# Fitting a nanobody to a Bacteroides transmembrane protein

A protein surface that mixes charged and oily side chains poses an awkward chemical problem. Covering the oily groups is favorable, but covering a charge strips away its water, a cost that a binder has to repay with a suitable partner. The largely helical site considered here, on a transmembrane protein from Bacteroides, is such a surface.

The target sequence, possibly one domain of the protein: MEVVNFIFCGIFITMYTAGWFFPKFRQYIKKNIWLDNLPGVLELIFLLNFSEYLFVEQWNWEYGEILSWVISILISLATYYWWDRLDRRTIKKHSKEI

The starting nanobody: QVQLVESGGGVVQAGGSLRLSCAASGSTDSILIYAWYRQAPGNVRRLVAAILANSPVTNYEDSVRGRFTISRDNAENTVSLQMNSLKPEDTAIYYCNVYLSDYGGYDESDSWGQGTQVTVSS

Modelled complex:
Amino acid sequence: MEVVNFIFCGIFITMYTAGWFFPKFRQYIKKNIWLDNLPGVLELIFLLNFSEYLFVEQWNWEYGEILSWVISILISLATYYWWDRLDRRTIKKHSKEI
Amino acid sequence: QVQLVESGGGVVQAGGSLRLSCAASGSTDSILIYAWYRQAPGNVRRLVAAILANSPVTNYEDSVRGRFTISRDNAENTVSLQMNSLKPEDTAIYYCNVYLSDYGGYDESDSWGQGTQVTVSS
Repeated sequence: MEVVNFIFCGIFITMYTAGWFFPKFRQYIKKNIWLDNLPGVLELIFLLNFSEYLFVEQWNWEYGEILSWVISILISLATYYWWDRLDRRTIKKHSKEI
Repeated sequence: QVQLVESGGGVVQAGGSLRLSCAASGSTDSILIYAWYRQAPGNVRRLVAAILANSPVTNYEDSVRGRFTISRDNAENTVSLQMNSLKPEDTAIYYCNVYLSDYGGYDESDSWGQGTQVTVSS
């Protein structure tokens, strides 16, 4: 595993974590199409490399490359869905408090 | 500090339509949520509709869902409420509201318009 993959992991984790706790920061990210897509791209790159390392190189599974792609895409889609739903949480939380 | 100017209220017959508009000025970069509230005589102010400033996500009161549509124009810093199929129970003072939040979330506040009367006659 290359050092750059751990850097990518640190970046997307930090951005998603900050977006979870700070709605204004999340809205700032979502204004810019580059920033809105950055953590998702870094996550997918990290997941593909890490899952291929485990499934193909360490565990030598027969269908490890296909499994690597399937798992990585599924996790990335789940994260994307979660990221999209945070906006709905924000608007409903504000509406209930008033 | 955000100033709100509402327009579009009035008297209309049941089944009619009105479009309310609200123009925001001042420190509009801090706006997170645009909303419309209404207050009928003798009742508390209640949410009608809300929309995020930088996302198409909306929230509507159940009684207006399908009849009212909230929209915004970020270039003009305006929020609008299209009210269709109006009923006498929609009669109320309608208030424009913006929810303001600083970048780090330390300075959160609401700003309100002065209200516009909507009257639906039978």

Numbering runs sequentially along each chain, without an antibody scheme, and CDR1 to CDR3 are the nanobody's binding loops. Every structure here is predicted, and every outcome is computed from those structures, not measured. Each variant is built on, and compared with, the working design, meaning the best so far.

1. Does Ser55Lys/Asn59Leu/Asp110Val bind better or worse than the starting nanobody? Worse; predicted binding drops. The mutations add a positive charge and an oily side chain to CDR2 and remove an acid from CDR3. Neither design can be placed reliably on the target, so contacts offer no explanation.

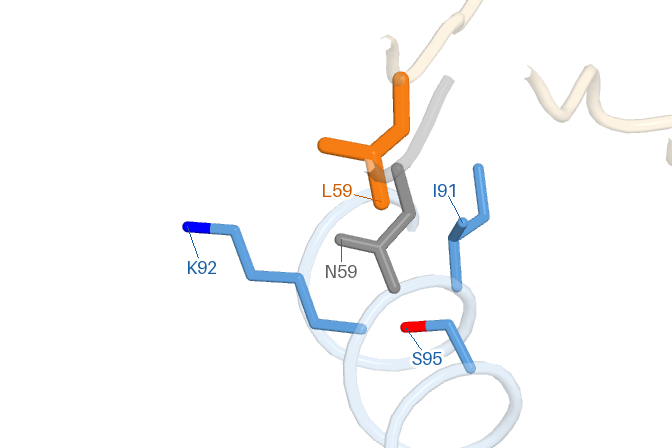
Asn59Leu is shown with the old side chain in gray, the new one in orange, and target Ile91, Lys92 and Ser95 in blue. These views use one predicted model apiece and draw its polar contacts as dashes; the text counts only contacts that most of the models share.

2. Is Asp29Ile/Ile31Arg/Leu52Ser an improvement? No, it is a predicted regression. CDR1 loses an acid and gains a base, while CDR2 trades a leucine for a small polar residue. With the binding geometry still uncertain, no single mutation can be blamed.

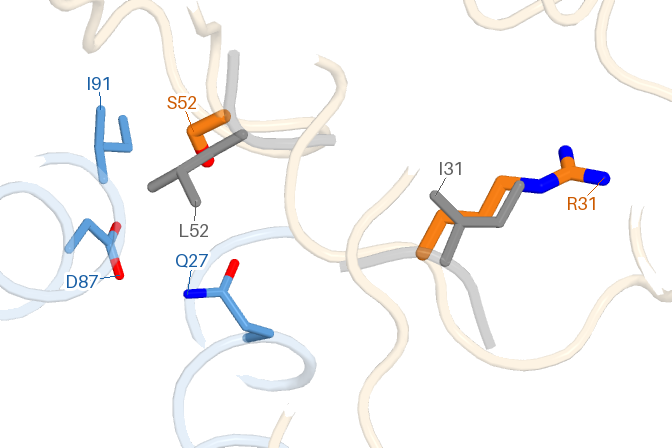
Leu52Ser and Ile31Arg are shown with target Gln27, Asp87 and Ile91.

3. Would Asn59Lys/Asn97Thr give a better binder? No, a worse one is expected. One amide becomes a long, charged side chain in CDR2, and another a short, branched one in CDR3. Again there is no trustworthy complex to interpret, and the starting sequence remains the working design.

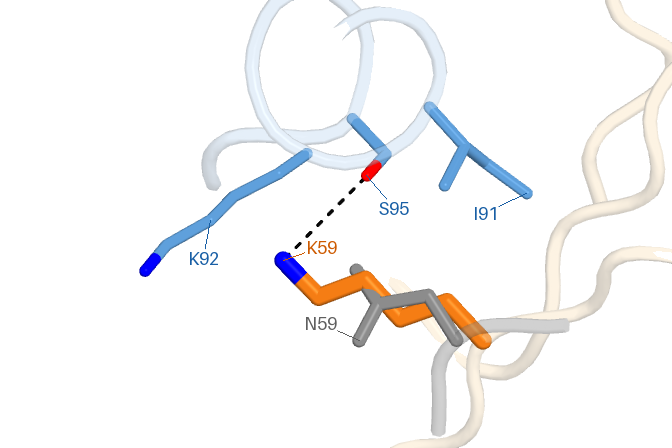
Asn59Lys is shown with target Ile91, Lys92 and Ser95.

4. Does Ser55Thr bind better or worse? Better; predicted binding improves. The nanobody now takes a credible position, with Thr55 in CDR2 resting against target Lys30. Threonine keeps serine's hydroxyl and adds a methyl group, which may supply some packing or restrict the loop's motion. The mutation carries forward.

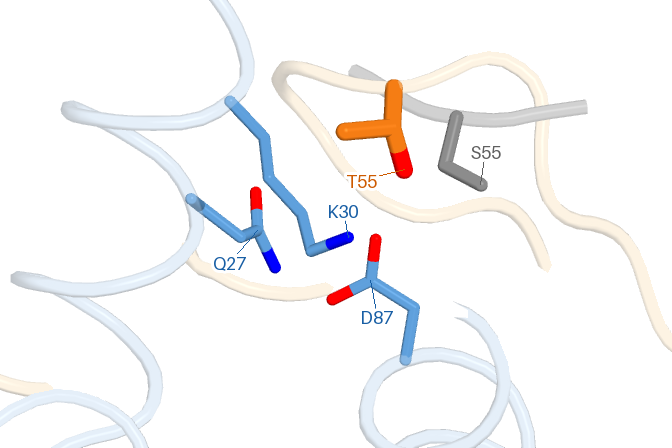
Ser55Thr is shown with target Gln27, Lys30 and Asp87.

5. Does Tyr99Leu/Tyr103Glu improve on the working design? No, the computed result is a regression. In CDR3, Tyr99 lies against target His94, and Tyr103 against target Lys24, Phe25 and Tyr28. Without them, the nanobody no longer docks convincingly. Glutamate is plausibly a poor substitute beside two aromatic rings, though the mutations are not separated.

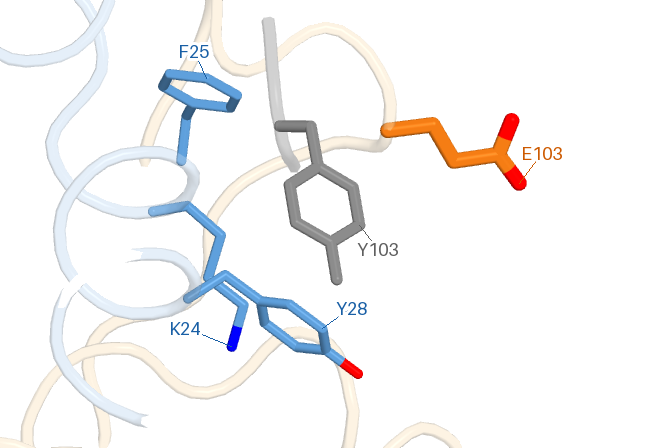
Tyr103Glu is overlaid on the earlier design's pose, with target Lys24, Phe25 and Tyr28.

6. Would Thr55Ser/Tyr99Asp make a stronger binder? No, the prediction is an equivalent one. Ser55 hydrogen-bonds to target Lys30 and Asp87, while Asp99 and framework Tyr37 do so to target His94. However, CDR1 loses backbone hydrogen bonds to target Lys24 and Gln27. Gains and losses may cancel, and the working design stays.

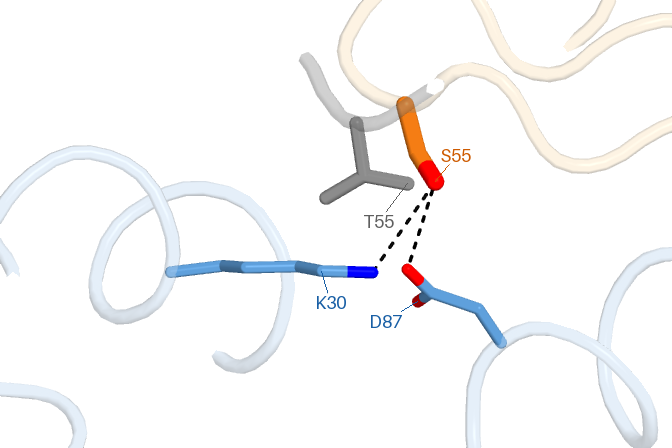
Thr55Ser is shown with target Lys30 and Asp87.

7. Does Ile33Val/Leu52Asp/Thr58Ile help or hurt? It hurts; predicted binding drops sharply. Beforehand, Ile33 in CDR1 touches target His94, Leu52 sits against target Gln27, Asp87 and Ile91, and Thr58 in CDR2 shares a backbone hydrogen bond with target Arg88. The variant has no dependable placement. One likely problem is that Asp52 puts an acid beside another acid and an oily side chain.

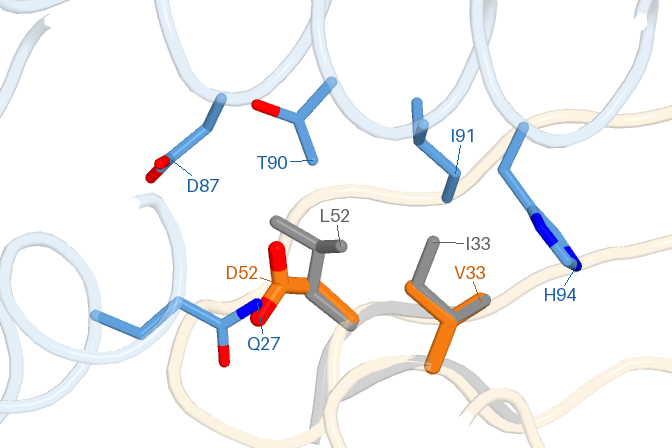
Leu52Asp and Ile33Val are overlaid on the earlier design's pose, with target Gln27, Asp87, Thr90, Ile91 and His94.

8. Is Asn54Asp/Gly104Ile/Glu108Gln a step forward? Yes, it is a predicted improvement. Position 54 in CDR2 exchanges hydrogen bonds with target Gln27 for salt bridges with target Lys24 and Lys31. In CDR3, Ile104 leans on target Phe22, which glycine only grazes, while position 108 has no lasting contact either way. Charge pairing and hydrophobic contact could both contribute. All three mutations carry forward.

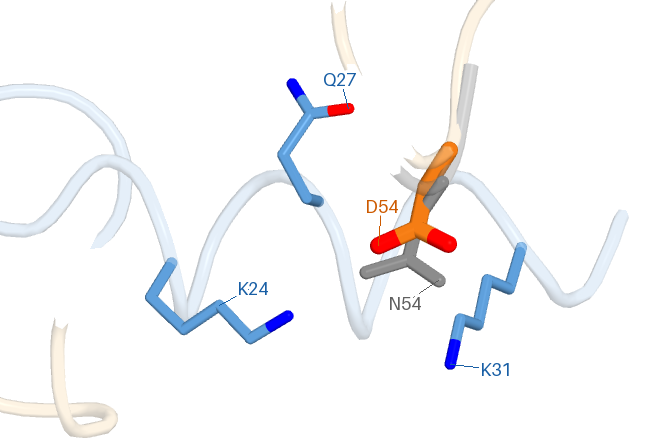
Asn54Asp is shown with target Lys24, Gln27 and Lys31.

9. Would Asp54Tyr/Thr55Ser/Ile104Tyr give a better binder? No, it is modelled as a worse one. Tyr54 hydrogen-bonds to target Arg26 and Asp87 but gives up the salt bridges. Ser55 lacks threonine's hydrogen bond to target Gln27, Tyr104 hardly reaches target Phe22, and Tyr103 leaves target Lys24 and Tyr28. The new contacts apparently fail to cover these losses.

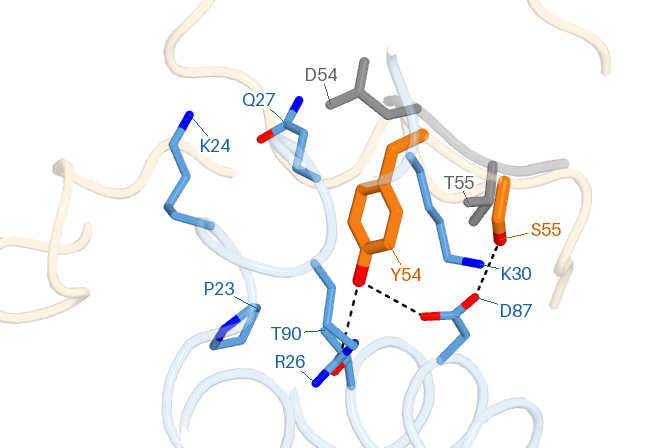
Asp54Tyr and Thr55Ser are shown with target residues including Lys24, Arg26, Gln27, Lys30 and Asp87.

10. Does Ile104Phe bind better or worse? Neither; predicted binding is about the same. The ring keeps contact with target Phe22 and reaches target Phe25, whose backbone gains a hydrogen bond to that of the binder's Tyr103. Either hydrophobic side chain seems adequate here, and Ile104 stays.

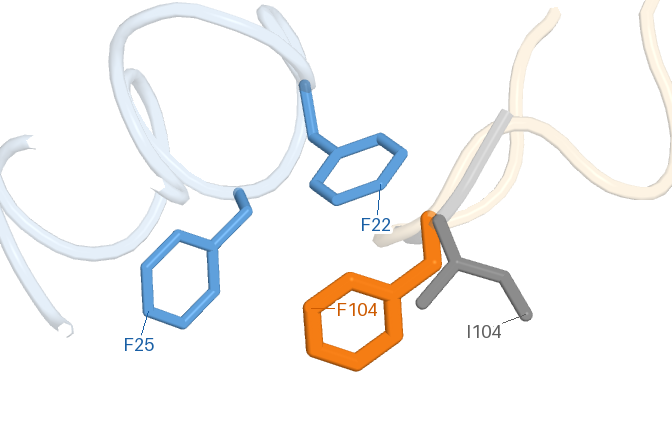
Ile104Phe is shown with target Phe22 and Phe25.

11. Does Leu52Phe/Ala53Arg represent an improvement? Yes, computed binding improves. Where Leu52 meets target Asp87 and Ile91, the larger Phe52 also spans target Gln27 and Thr90. Its CDR2 neighbor Arg53 replaces an alanine with no stable contact and brings a positive charge close to target Lys31. The ring is therefore the likelier contributor, but neither mutation is tested alone. Both carry forward.

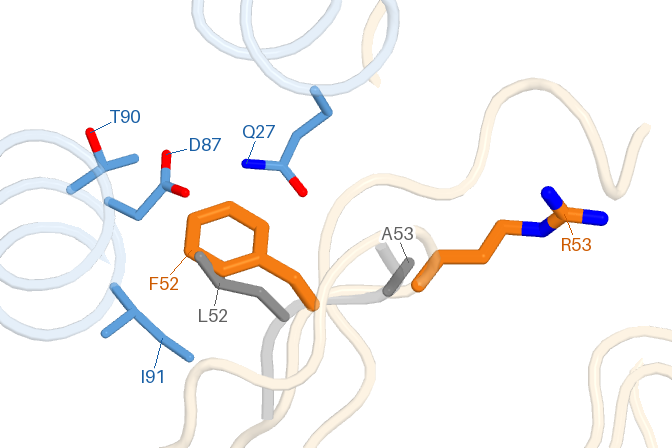
Leu52Phe and Ala53Arg are shown with target Gln27, Asp87, Thr90 and Ile91.

12. Would Ser30Asp/Tyr99Arg/Ser101Gln yield a better binder? No, an equivalent one is predicted. Arg99 keeps contact with target His94 and adds a salt bridge to target Glu97. In CDR3, Gln101 meets target Pro23, while Asp30 in CDR1 only brushes target Lys24, as serine does. The binder's Arg53 also comes near that lysine, possibly offsetting the gains. None is adopted here.

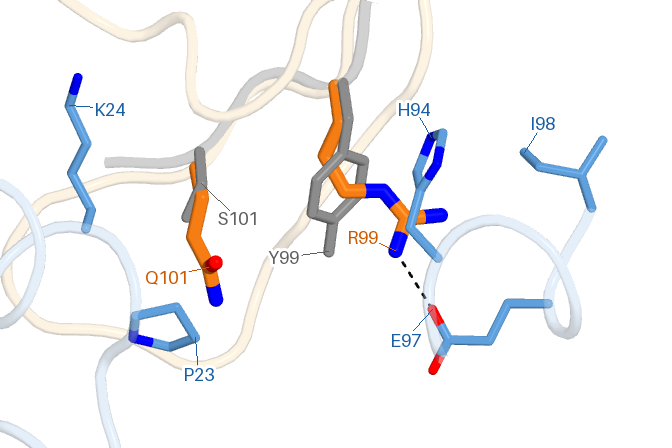
Tyr99Arg and Ser101Gln are shown with target Pro23, Lys24, His94, Glu97 and Ile98.

13. Does Asn59Gly strengthen or weaken binding? It weakens it, in the prediction. Removing this CDR2 side chain nearly eliminates its contact with target Ile91. Farther away, Ile33 parts from target His94 and Ile104 from target Phe22, suggesting that the nanobody's overall seating shifts.

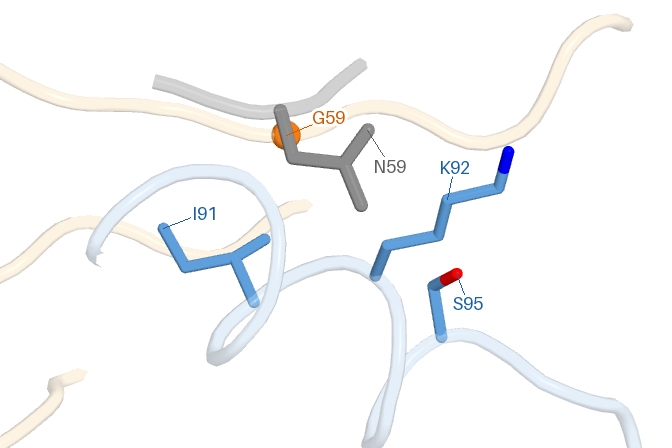
Asn59Gly is shown with target Ile91, Lys92 and Ser95.

14. Is Asp54Asn/Gly105Arg an improvement? No, it is a large predicted regression, and the complex becomes too uncertain to read. The variant removes the acid that pairs with target Lys24 and Lys31, and puts arginine at a CDR3 position that skims target Phe22. Both mutations make the binder more positive near a lysine-rich stretch, which may explain the fall.

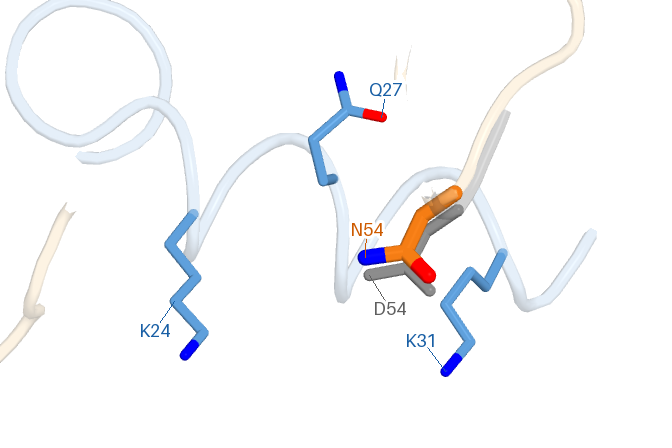
Asp54Asn is shown with target Lys24, Gln27 and Lys31.

15. Would Ile31Ala/Asn59Gly/Tyr99Arg give a better binder? Yes, a better one is predicted. Ala31 in CDR1 retains the backbone hydrogen bond to target Lys24, and Gly59 again largely releases target Ile91. Arg99 adds its salt bridge to target Glu97, while framework Tyr37 gains packing and a hydrogen bond with target His94. Yet Asn59Gly alone does worse, and Tyr99Arg is part of an earlier tie. The benefit may depend on Ala31 or on the combination; the contacts do not settle it. All three carry forward.

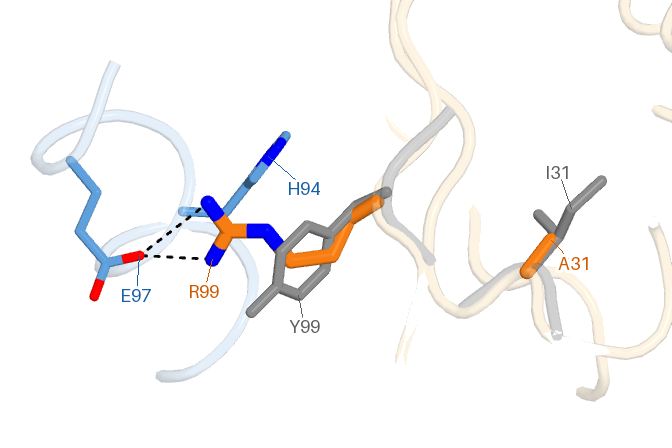
Tyr99Arg and Ile31Ala are shown with target His94 and Glu97.

16. Does Asp54Ser/Ile104Arg/Gly105Tyr bind better or worse? Far worse; modelled binding falls steeply. Ser54 touches target Lys31 but cannot keep the salt bridge to target Lys24. Neither Arg104 nor Tyr105 holds on to the target, so their positions lose touch with its Phe22, and Tyr103 leaves target Tyr28. Losing charge pairing and hydrophobic contact together probably accounts for the damage.

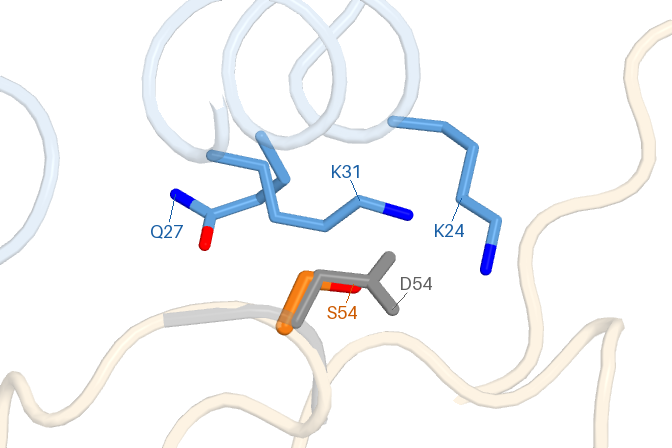
Asp54Ser is shown with target Lys24, Gln27 and Lys31.

17. Does Ser30Asp/Ser101Gln improve the current working design? No; computed binding is neither better nor worse. Asp30 remains at the fringe of target Lys24, Gln101 again reaches target Pro23, and the binder's Gln108 gains a hydrogen bond to target Glu97. These contacts seem to add little, and both serines stay.

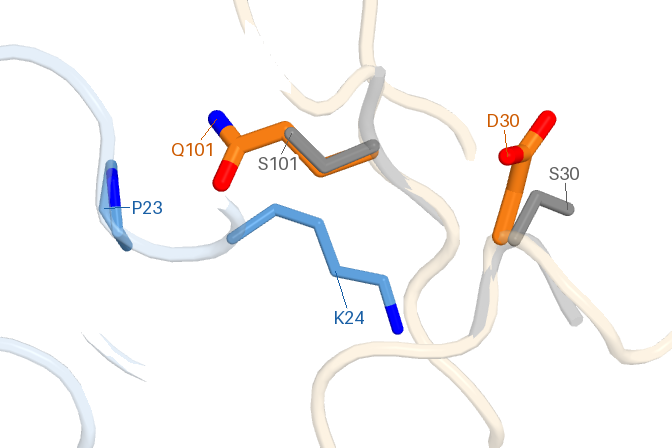
Ser101Gln and Ser30Asp are shown with target Pro23 and Lys24.

18. Would Phe52Leu/Asp54Tyr/Arg99Leu make a better binder? No, it is expected to be worse. Leu52 no longer reaches target Thr90. Tyr54 lies against target Gln27 and Lys31, and Leu99 against target His94, but the salt bridges to target Lys24 and Glu97 are gone. Neutral contacts appear not to replace those charge pairs, although the smaller residue at 52 may share the blame.

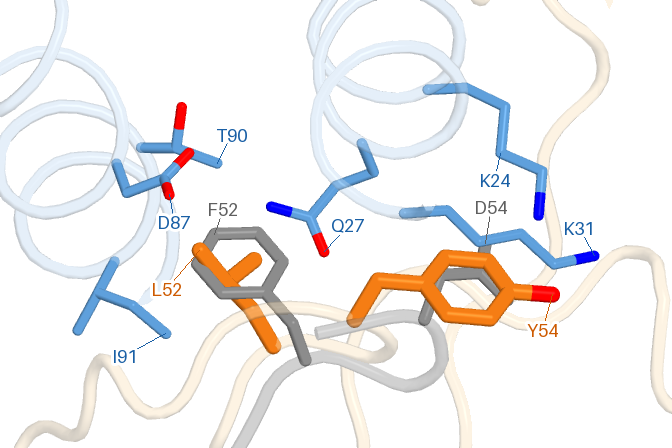
Phe52Leu and Asp54Tyr are shown with target Lys24, Gln27, Lys31, Asp87, Thr90 and Ile91.

The best design overall is variant 15, which carries Ile31Ala/Leu52Phe/Ala53Arg/Asn54Asp/Ser55Thr/Asn59Gly/Tyr99Arg/Gly104Ile/Glu108Gln. Its predicted binding is far better than the starting nanobody's, with moderate confidence in the modelled interface.

Its sequence: QVQLVESGGGVVQAGGSLRLSCAASGSTDSALIYAWYRQAPGNVRRLVAAIFRDTPVTGYEDSVRGRFTISRDNAENTVSLQMNSLKPEDTAIYYCNVRLSDYIGYDQSDSWGQGTQVTVSS

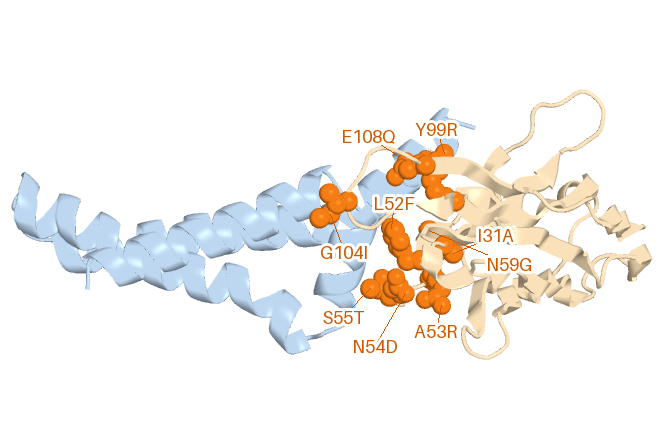
The final complex shows the target in pale blue and the binder in pale orange, with side chains that differ from the start as orange spheres.

So what does this target want? In CDR2, the predictions favor a large hydrophobic residue at 52, where phenylalanine covers target Gln27, Asp87, Thr90 and Ile91. They favor aspartate at 54, facing target Lys24; every variant that removes it fares worse, though always alongside other mutations. Threonine at 55, against target Gln27, Lys30 and Lys31, is the only gain traced to a single mutation.

In CDR3, the predictions favor keeping Tyr103 against target Lys24 and Tyr28, and offering target Phe22 an isoleucine or phenylalanine at 104. Arginine at 99 suits target His94 and Glu97, although tyrosine and aspartate are also tolerated. The binder's Ile33, Tyr37, Asn97 and Asp110 surround the same histidine, while CDR1 holds target Lys24 through backbone hydrogen bonds.

The combinations with the steepest predicted losses put an acid at 52, or remove the acid at 54 while adding arginine at 104 or 105. Those are the changes to avoid. Extra contacts alone do not assure a predicted gain, and a mutation that hurts by itself, such as Asn59Gly, can still belong to a favored combination.